The target is an NAD(P)-dependent short-chain dehydrogenase from Armatimonas: MKEQTAYVTGADRGLGLGFTKALLERGFRVFAGEYGLDGAGLDTLAKTHGERLHRIALDVSCDRSVLRAADKLREHCEHLDLLINNAAILGDFTGSITDPLDFTLMQEVYNVNSLGPLRVAQSVFGHLTRGSLKKLVNISSEAGSMEQSRRTNRKLRYGYCMSKAALNVQTVILANHAHEHDIESYLFDPGWMRSFMHGTKNLKATQEPDDTAQTILATVLDRPHPGYLYMTHEGQRYDW

The starting binder is a nanobody: EVQLVESGGGLVQAGGSLRLSCVASGISVYFNALAWYRQPPGNERDWVATIHGEQIFYADSVKGRFTVSRDNAKNTLYLQMNSLEPEDTATYYCWDYENNIWGQGTLVTVSS

Predicted structure:
Amino acid sequence: MKEQTAYVTGADRGLGLGFTKALLERGFRVFAGEYGLDGAGLDTLAKTHGERLHRIALDVSCDRSVLRAADKLREHCEHLDLLINNAAILGDFTGSITDPLDFTLMQEVYNVNSLGPLRVAQSVFGHLTRGSLKKLVNISSEAGSMEQSRRTNRKLRYGYCMSKAALNVQTVILANHAHEHDIESYLFDPGWMRSFMHGTKNLKATQEPDDTAQTILATVLDRPHPGYLYMTHEGQRYDW
Amino acid sequence: EVQLVESGGGLVQAGGSLRLSCVASGISVYFNALAWYRQPPGNERDWVATIHGEQIFYADSVKGRFTVSRDNAKNTLYLQMNSLEPEDTATYYCWDYENNIWGQGTLVTVSS
């Protein structure tokens, strides 16, 4: 059987580390893109999985970093079966329209959360078309849903919400083109996990990133595509 | 205007039970991520539980004893507290993550 390959961004902690772990346990060769600030989780996985884990320095906000990471990936494989765009930043979570808003920070959030996935997908699209599984996964958020922002009466988090809504739109556009190459696209709200509870101290969630990663991967790898793009971590259709 | 109003606090003996209510207006108890926090006398606020849609999370110190629920028709979040201990004495707050809005709190005193 041909070795299956995966590329995961933001792989050094949280949900990205969970994806990396779950994919290695499934026998994938994993290219783990890391920003480089905390390597402890990947150090542990490297001891268990050896040469099937490739750690790649990756800043998705930087054109040159994305291109260098893609070159390193090409040195080890001629195809890519699965891309998971997981890297993201939160930005300012507390500013309303009546507060001073930091528009420079919003541009940084947009650059990472919206443009980053597009850069990465573009850099390896050819490899995806040569893969056997042909799966493209973008990790979004319920924050990207216009319906959710309306029905929660949300007044905060402009940068993050706008960045995830932009990711949603660009994923629709990308999916239309990717479909012509038999690439199946997925756009997930990962739900709430301990690692996602911004600003909350001493929070202990019952849902671990590893469990969420397994659930998302079951939808992507173990079941037929559901026929809709935007979904919960359990595979249920989500409102735009 | 978003408002959260807690009620149901009071004095209870150790081993007893109380049910706290948080009535929300201007937001949805189903769609908003909401949490219970508590502030023991002289201490910082501690997280108790979070609910968002069908996901519910509990702090280890209350797991198995406290239960979060809601009534969507009344737009009300509940905290059922069983097997209360003196260490559970605190002012209990509900919190709307979406807007960073706190209620005024309701005091729970557990006597030995």
């Amino acid at each position: 059987m041909k070795e299956q390959t995966a590329y995961v961004t933001g792989a050094d902690r949280g949900l990205g580390l969970g994806f990396t772990k779950a994919l290695l346990e499934r026998g994938f060769r994993v290219f783990a893109g890391e920003y480089g600030l905390d390597g402890a989780g990947l150090d542990t996985l490297a001891k268990t999985h050896g040469e099937r884990l490739h750690r790649i320095a990756l800043d998705v906000s930087c054109d040159r970093s994305v291109l260098r990471a893609a070159d390193k990936l090409r040195e080890h494989c001629e195809h890519l079966d699965l891309l998971i765009n997981n890297a993201a930043i939160l930005g300012d979570f507390t500013g309303s329209i009546t507060d001073p808003l930091d528009f420079t920070l919003m541009q940084e959030v947009y650059n990472v959360n919206s443009l980053g996935p597009l850069r990465v997908a573009q850099s390896v699209f050819g490899h995806l078309t040569r893969g056997s599984l042909k799966k493209l996964v973008n990790i979004s958020s319920e924050a990207g849903s216009m319906e959710q922002s309306r029905r929660t009466n949300r007044k905060l988090r402009y940068g993050y919400c706008m960045s995830k809504a932009a990711l949603n739109v660009q994923t629709v556009i990308l999916a239309n083109h990717a479909h012509e190459h038999d690439i199946e696209s997925y756009l997930f709200d990962p739900g709430w996990m301990r690692s996602f509870m911004h600003g909350t101290k001493n929070l202990k969630a019952t849902q671990e990133p590893d469990d969420t990663a397994q659930t998302i991967l079951a939808t992507v790898l173990d079941r037929p595509h559901p026929g809709y793009l935007y979904m919960t971590h359990e595979g249920q259709r989500y409102d735009w | 205007e978003v408002q959260l109003v807690e009620s149901g606090g009071g004095l209870v003996q150790a081993g007893g039970s109380l049910r706290l209510s948080c009535v929300a207006s201007g937001i949805s108890v189903y769609f908003n991520a909401l949490a219970w926090y508590r502030q023991p006398p002289g201490n910082e606020r501690d997280w108790v539980a979070t609910i968002h849609g069908e996901q519910i999370f509990y702090a280890d110190s209350v797991k198995g004893r406290f239960t979060v629920s809601r009534d969507n028709a009344k737009n009300t979040l509940y905290l059922q507290m069983n097997s209360l201990e003196p260490e559970d004495t605190a002012t209990y707050y509900c919190w709307d993550y979406e807007n960073n809005i706190w209620g005024q709190g309701t005091l729970v005193t557990v006597s030995s």

The site combines target helices and loops. Binder A33, H52, Q55, F57 and Y97 gather around target W192, while CDR1 and CDR3 meet a polar, largely basic target stretch from R151 to R157, with the acidic E142 nearby. Residues are numbered sequentially along each chain, not by an antibody scheme. Every structure and binding effect described here is computed, not measured.

## Variant 1: F31N/H52K/F57S

In the starting binder, F31 touches target Q148 and R151, H52 meets E142 and W192, and F57 lies against W192 and Q207. Replacing all three leaves predicted affinity about the same, so the starting design remains the current lead.

The pose shifts: K52 forms a salt bridge with target E142, S57 hydrogen-bonds to the A205 backbone, and N31 keeps only R151. The new polar contacts may offset the lost packing on W192.

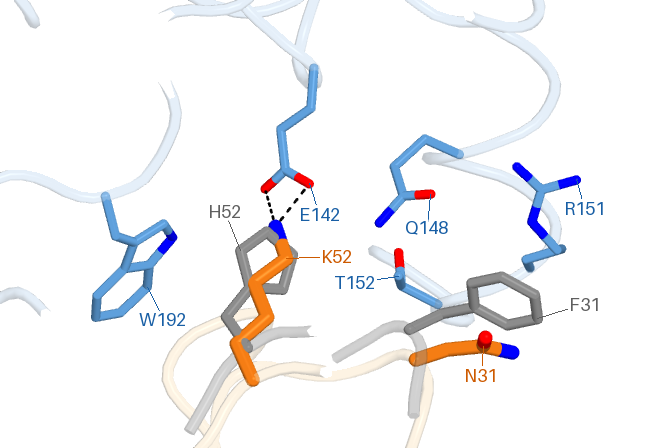
F31N and H52K near target E142, Q148, R151 and W192, with old side chains gray, new ones orange and target residues blue. Here and below, any dashes link polar atoms that lie close in one sampled model; a bond that most other predictions lack is treated as absent in the text.

## Variant 2: F31W/T50L/E98Q

Binder F31 rests on target R151, and T50 grazes M197. Binder E98 forms salt bridges with target R154 and R157 but sits near the like-charged E142. Predicted affinity increases, and this variant becomes the current lead.

W31 keeps the old contacts, L50 reaches target W192, and Q98 lies against T152 and R154. Added hydrophobic packing and relief of charge repulsion are both plausible causes, though their shares cannot be separated.

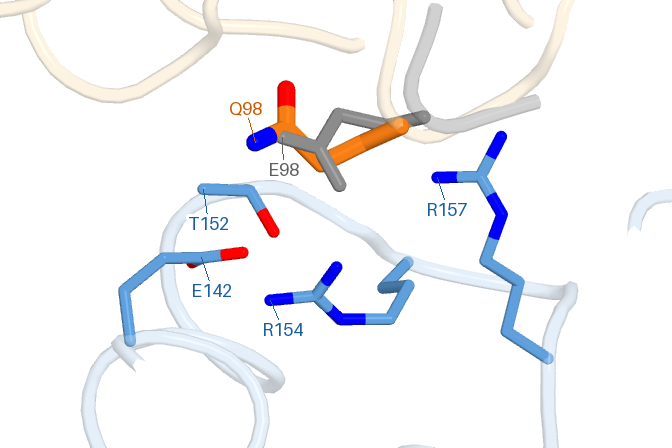
E98Q among target E142, T152, R154 and R157.

## Variant 3: W31Y/F57R/N99V

In the current lead, W31 touches target Q148 and R151, F57 leans on W192, and N99 hydrogen-bonds to the backbone of N153 and K155. The combination is predicted to be harmless but brings no gain and is not kept.

Y31 behaves like the tryptophan. R57 bonds to the target W192 backbone and touches E208, while V99 loses the asparagine's hydrogen bonds. Gains and losses may cancel.

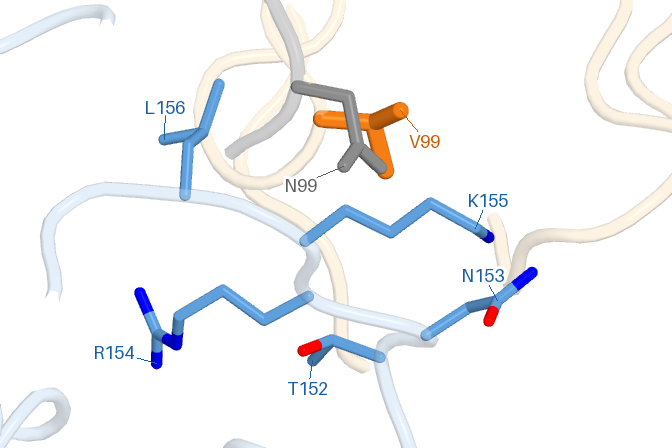
N99V beside the target stretch from T152 to L156.

## Variant 4: F57V

The ring of binder F57 sits against target W192. Exchanging it for valine is favored by the calculation, and the mutation joins the current lead.

V57 has no stable target contact in this model, but binder A33 and H52 now pack against W192, and Q98 hydrogen-bonds to target E142. A smaller side chain here may let other residues settle more closely.

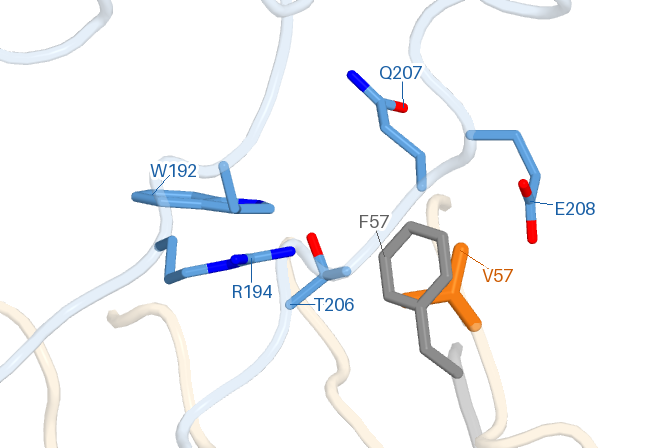
F57V with target W192, R194 and Q207.

## Variant 5: Q98N

Binder Q98 hydrogen-bonds to target E142 and touches T152 and R154. Asparagine offers the same amide on a chain one carbon shorter. It comes out behind in the prediction, so glutamine stays.

N98 retains only T152, suggesting that the amide needs glutamine's length to reach E142.

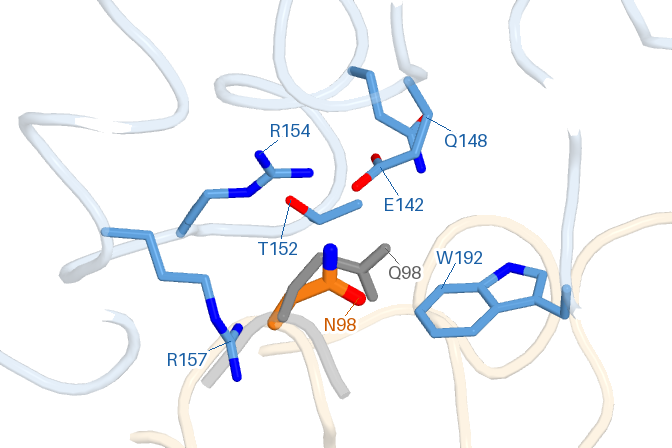
Q98N with target E142, T152 and R154.

## Variant 6: N32L/Y97G

Binder N32 hydrogen-bonds to the backbone of target T152, and Y97 nestles among target F93, R157 and W192. With both replaced, predicted affinity decreases sharply, and the pair is dropped.

No reliable binding pose emerges, so there are no new contacts to interpret. Leucine lacks the amide and glycine removes the whole ring; either loss could be responsible.

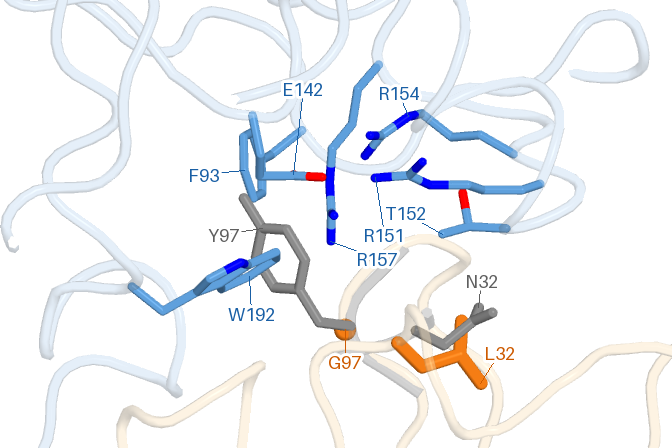
Y97G and N32L with target F93, T152, R157 and W192.

## Variant 7: G53R/Y58Q

Neither G53 nor Y58, both in the binder's CDR2, touches the target consistently. The predicted effect of mutating them is positive, and both changes enter the current lead.

R53 lies against target Y238 and hydrogen-bonds to it, whereas Q58 only brushes R194. Arginine's reach to a new partner is the likelier explanation, although neither mutation is tested alone.

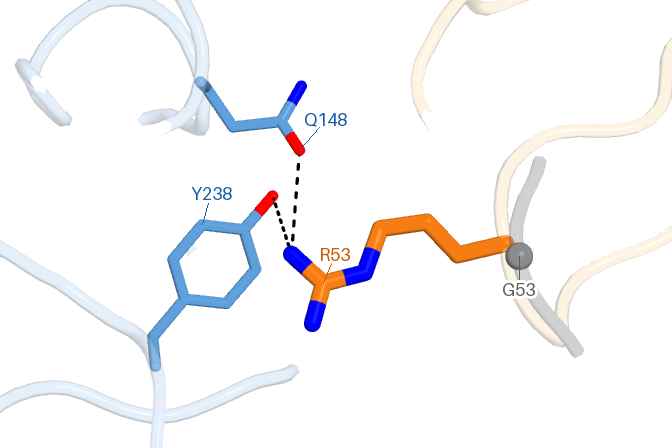
G53R with target Q148 and Y238.

## Variant 8: Q55L

Binder Q55 touches target G191, W192 and H233 and hydrogen-bonds to the W192 backbone. Leucine, similar in size but nonpolar, is strongly disfavored by the calculation and is not adopted.

L55 makes no lasting contact, and binder A33, W47 and H52 lose packing on target W192, H198 and E142, respectively. The glutamine's hydrogen bond probably helps seat a wider part of the interface.

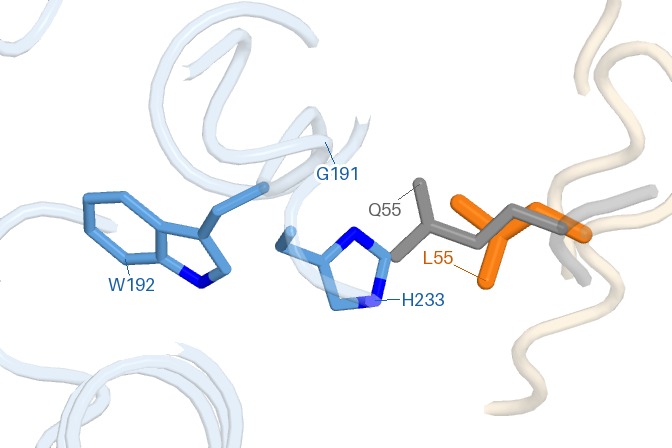
Q55L beside target G191, W192 and H233.

## Variant 9: A59G/N99D

Binder A59 skims target H198, while N99 hydrogen-bonds to the backbone of T152, N153 and K155. Predicted affinity decreases, leaving the current lead in place.

D99 gains a salt bridge with target K155 but loses the bonds to T152 and N153. Unlike asparagine, aspartate cannot donate hydrogen bonds to backbone carbonyls, which may outweigh the charge pairing. Added flexibility at G59 could also contribute.

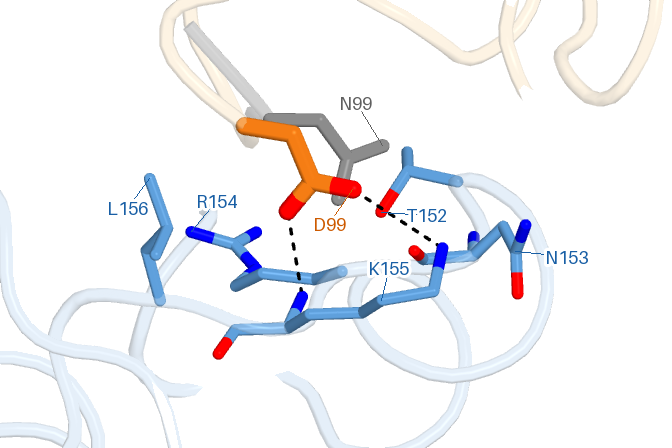
N99D along target T152, N153, R154 and K155.

## Variant 10: L50R/Q58F/N99L

Binder L50 rests on target W192 and M197, Q58 is at the edge of R194, and N99 holds the backbone around N153. This variant falls far behind in the prediction and is discarded.

The model cannot place the binder with confidence. Putting a charge against a hydrophobic patch and removing the N99 amide are both possible causes, and F58 cannot be excluded.

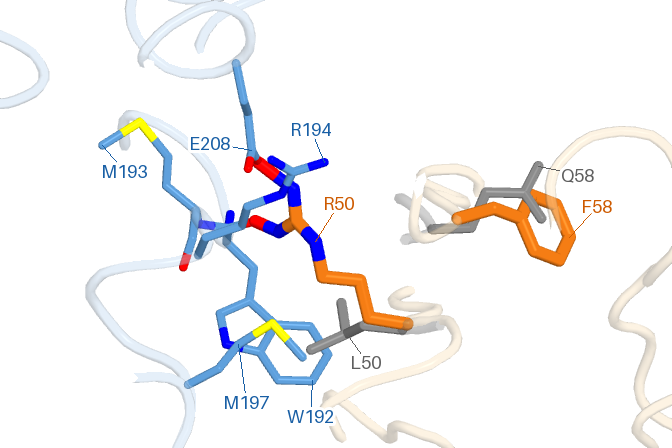
L50R and Q58F with target W192, R194 and M197.

## Variant 11: Y97Q

In the current lead, Y97 contacts target F93, R157, W192 and F196, and its backbone hydrogen-bonds to R157. Glutamine is predicted to be harmful, so tyrosine is retained.

Q97 keeps the backbone bond and the W192 contact and adds a side-chain bond to R157, but no longer reaches F93 or F196. This aromatic cluster appears to reward a ring more than an extra polar contact.

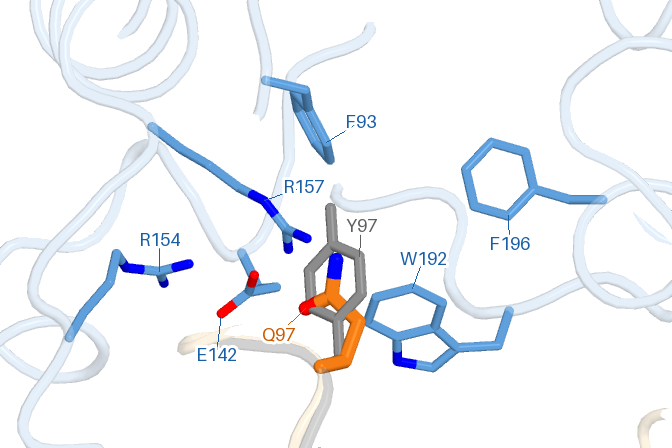
Y97Q among target F93, R157, W192 and F196.

## Variant 12: A35V/Y97Q

The same replacement of binder Y97 is now paired with a mutation at A35, which has no regular target partner. The predicted effect is strongly negative, and neither is kept.

Q97 behaves as before, V35 touches target M197, and the salt bridge from binder E44 to target K201 disappears. Since Y97Q alone costs less, A35V seems to add harm in this background, perhaps because its bulk displaces the framework.

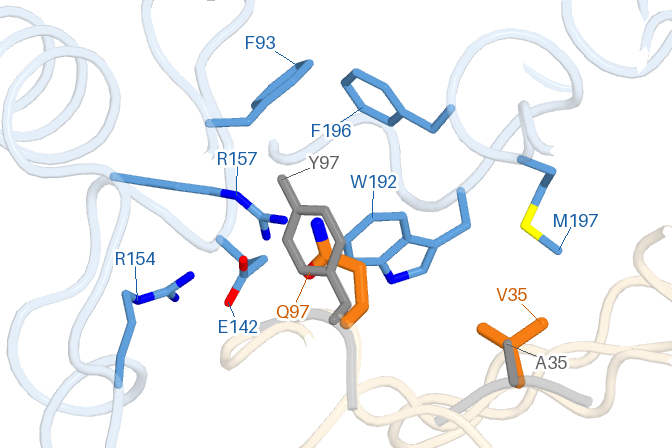
Y97Q and A35V with target F93, W192, F196 and M197.

## Variant 13: L50I

Binder L50, which contacts target W192 and M197, is exchanged for its isomer. Predicted affinity is essentially unchanged, and the current lead keeps leucine.

I50 touches the same residues, suggesting that this patch accepts either branching pattern in an aliphatic side chain of this size.

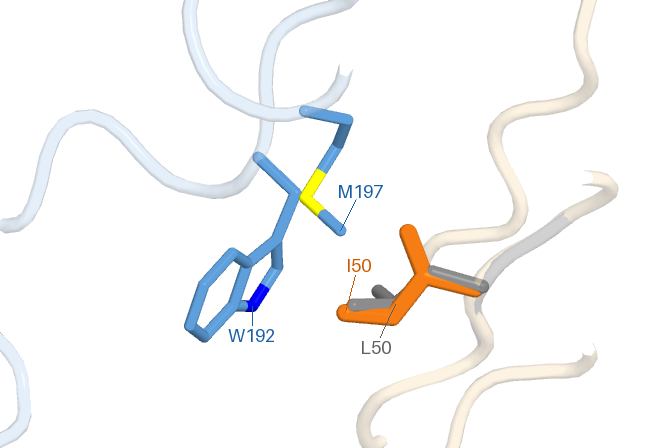
L50I beside target W192 and M197.

## Variant 14: L50Y

Tyrosine now replaces the binder leucine that meets target W192 and M197. The calculation disfavors it, and leucine stays.

Y50 keeps W192 but loses M197. Binder W95 picks up M197, yet A33, E44 and W47 lose contacts with target W192, K201 and M197, respectively. The larger ring probably crowds the surrounding interface.

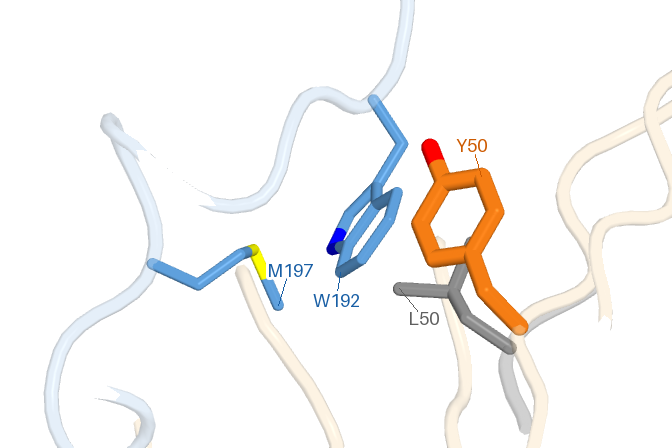
L50Y beside target W192 and M197.

## Variant 15: R53Q/N99S

Binder R53 both packs against and hydrogen-bonds to target Y238, and N99 bonds to the backbone of T152, N153 and K155. Shortening both brings a large decrease in predicted affinity, so the current lead stands.

Q53 keeps the hydrogen bond but not the packing, S99 merely grazes target L156, and binder E44 loses its salt bridge to K201. Insufficient reach at either position, or both, could explain the result.

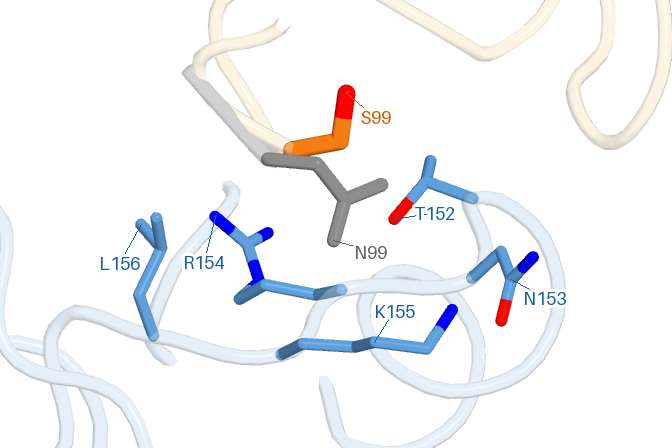
N99S beside target residues T152 to L156.

## Variant 16: W31F/Q98D

Binder W31 contacts target Q148 and R151, and Q98 hydrogen-bonds to E142. The double mutant comes out behind in the prediction and is set aside.

F31 preserves the tryptophan's contacts. D98 gains a salt bridge with target R154 but returns a negative charge to the vicinity of E142, and binder R53 loses its bond to Y238. Repulsion is a likely cause, though the mutations are not separated.

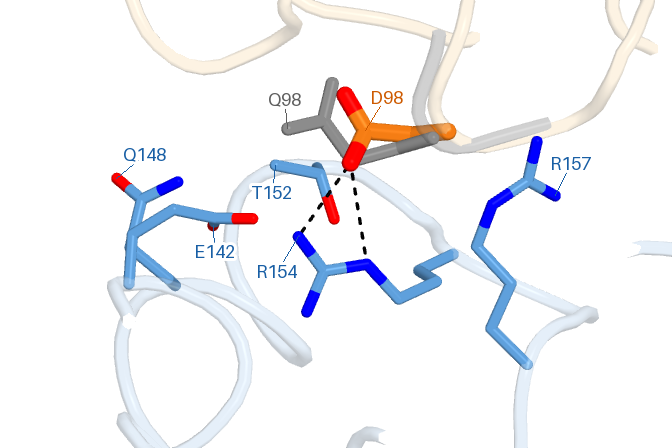
Q98D among target E142, T152, R154 and R157.

## What the predictions favor

The best design is variant 7, which carries F31W/T50L/G53R/F57V/Y58Q/E98Q. It has a confidently modelled interface and comes out far ahead of the start in the prediction.

Its sequence is: EVQLVESGGGLVQAGGSLRLSCVASGISVYWNALAWYRQPPGNERDWVALIHREQIVQADSVKGRFTVSRDNAKNTLYLQMNSLEPEDTATYYCWDYQNNIWGQGTLVTVSS

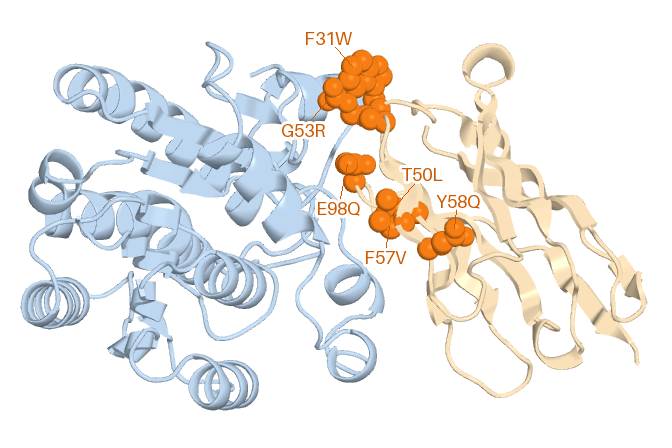
The final complex, with the target pale blue, the binder pale orange and side chains that differ from the start as orange spheres.

The predictions favor a binder that surrounds target W192 with well-fitted side chains. That means tyrosine at 97 for the aromatic cluster, leucine or isoleucine at 50 against W192 and M197, and glutamine at 55 to bond to the W192 backbone. Valine is preferred over phenylalanine at 57 and does touch W192 in the final model.

Along the target's polar stretch, neutral amides are favored despite the nearby positive charges. Binder Q98 reaches target E142, while N32 and N99 bond to the target backbone, although the evidence for these asparagines comes only from combined mutations, one of which loses N99 at no net cost. Binder position 31 keeps its contacts with any of the aromatic residues tried, and arginine at 53 extends the interface to target Y238.

The calculations argue against acidic residues at binder positions 98 and 99, a shorter amide at 98, leucine at 55, loss of the ring at 97, and extra bulk at 35 or 50. On this surface, a new salt bridge or hydrogen bond often fails to make up for the contacts it displaces.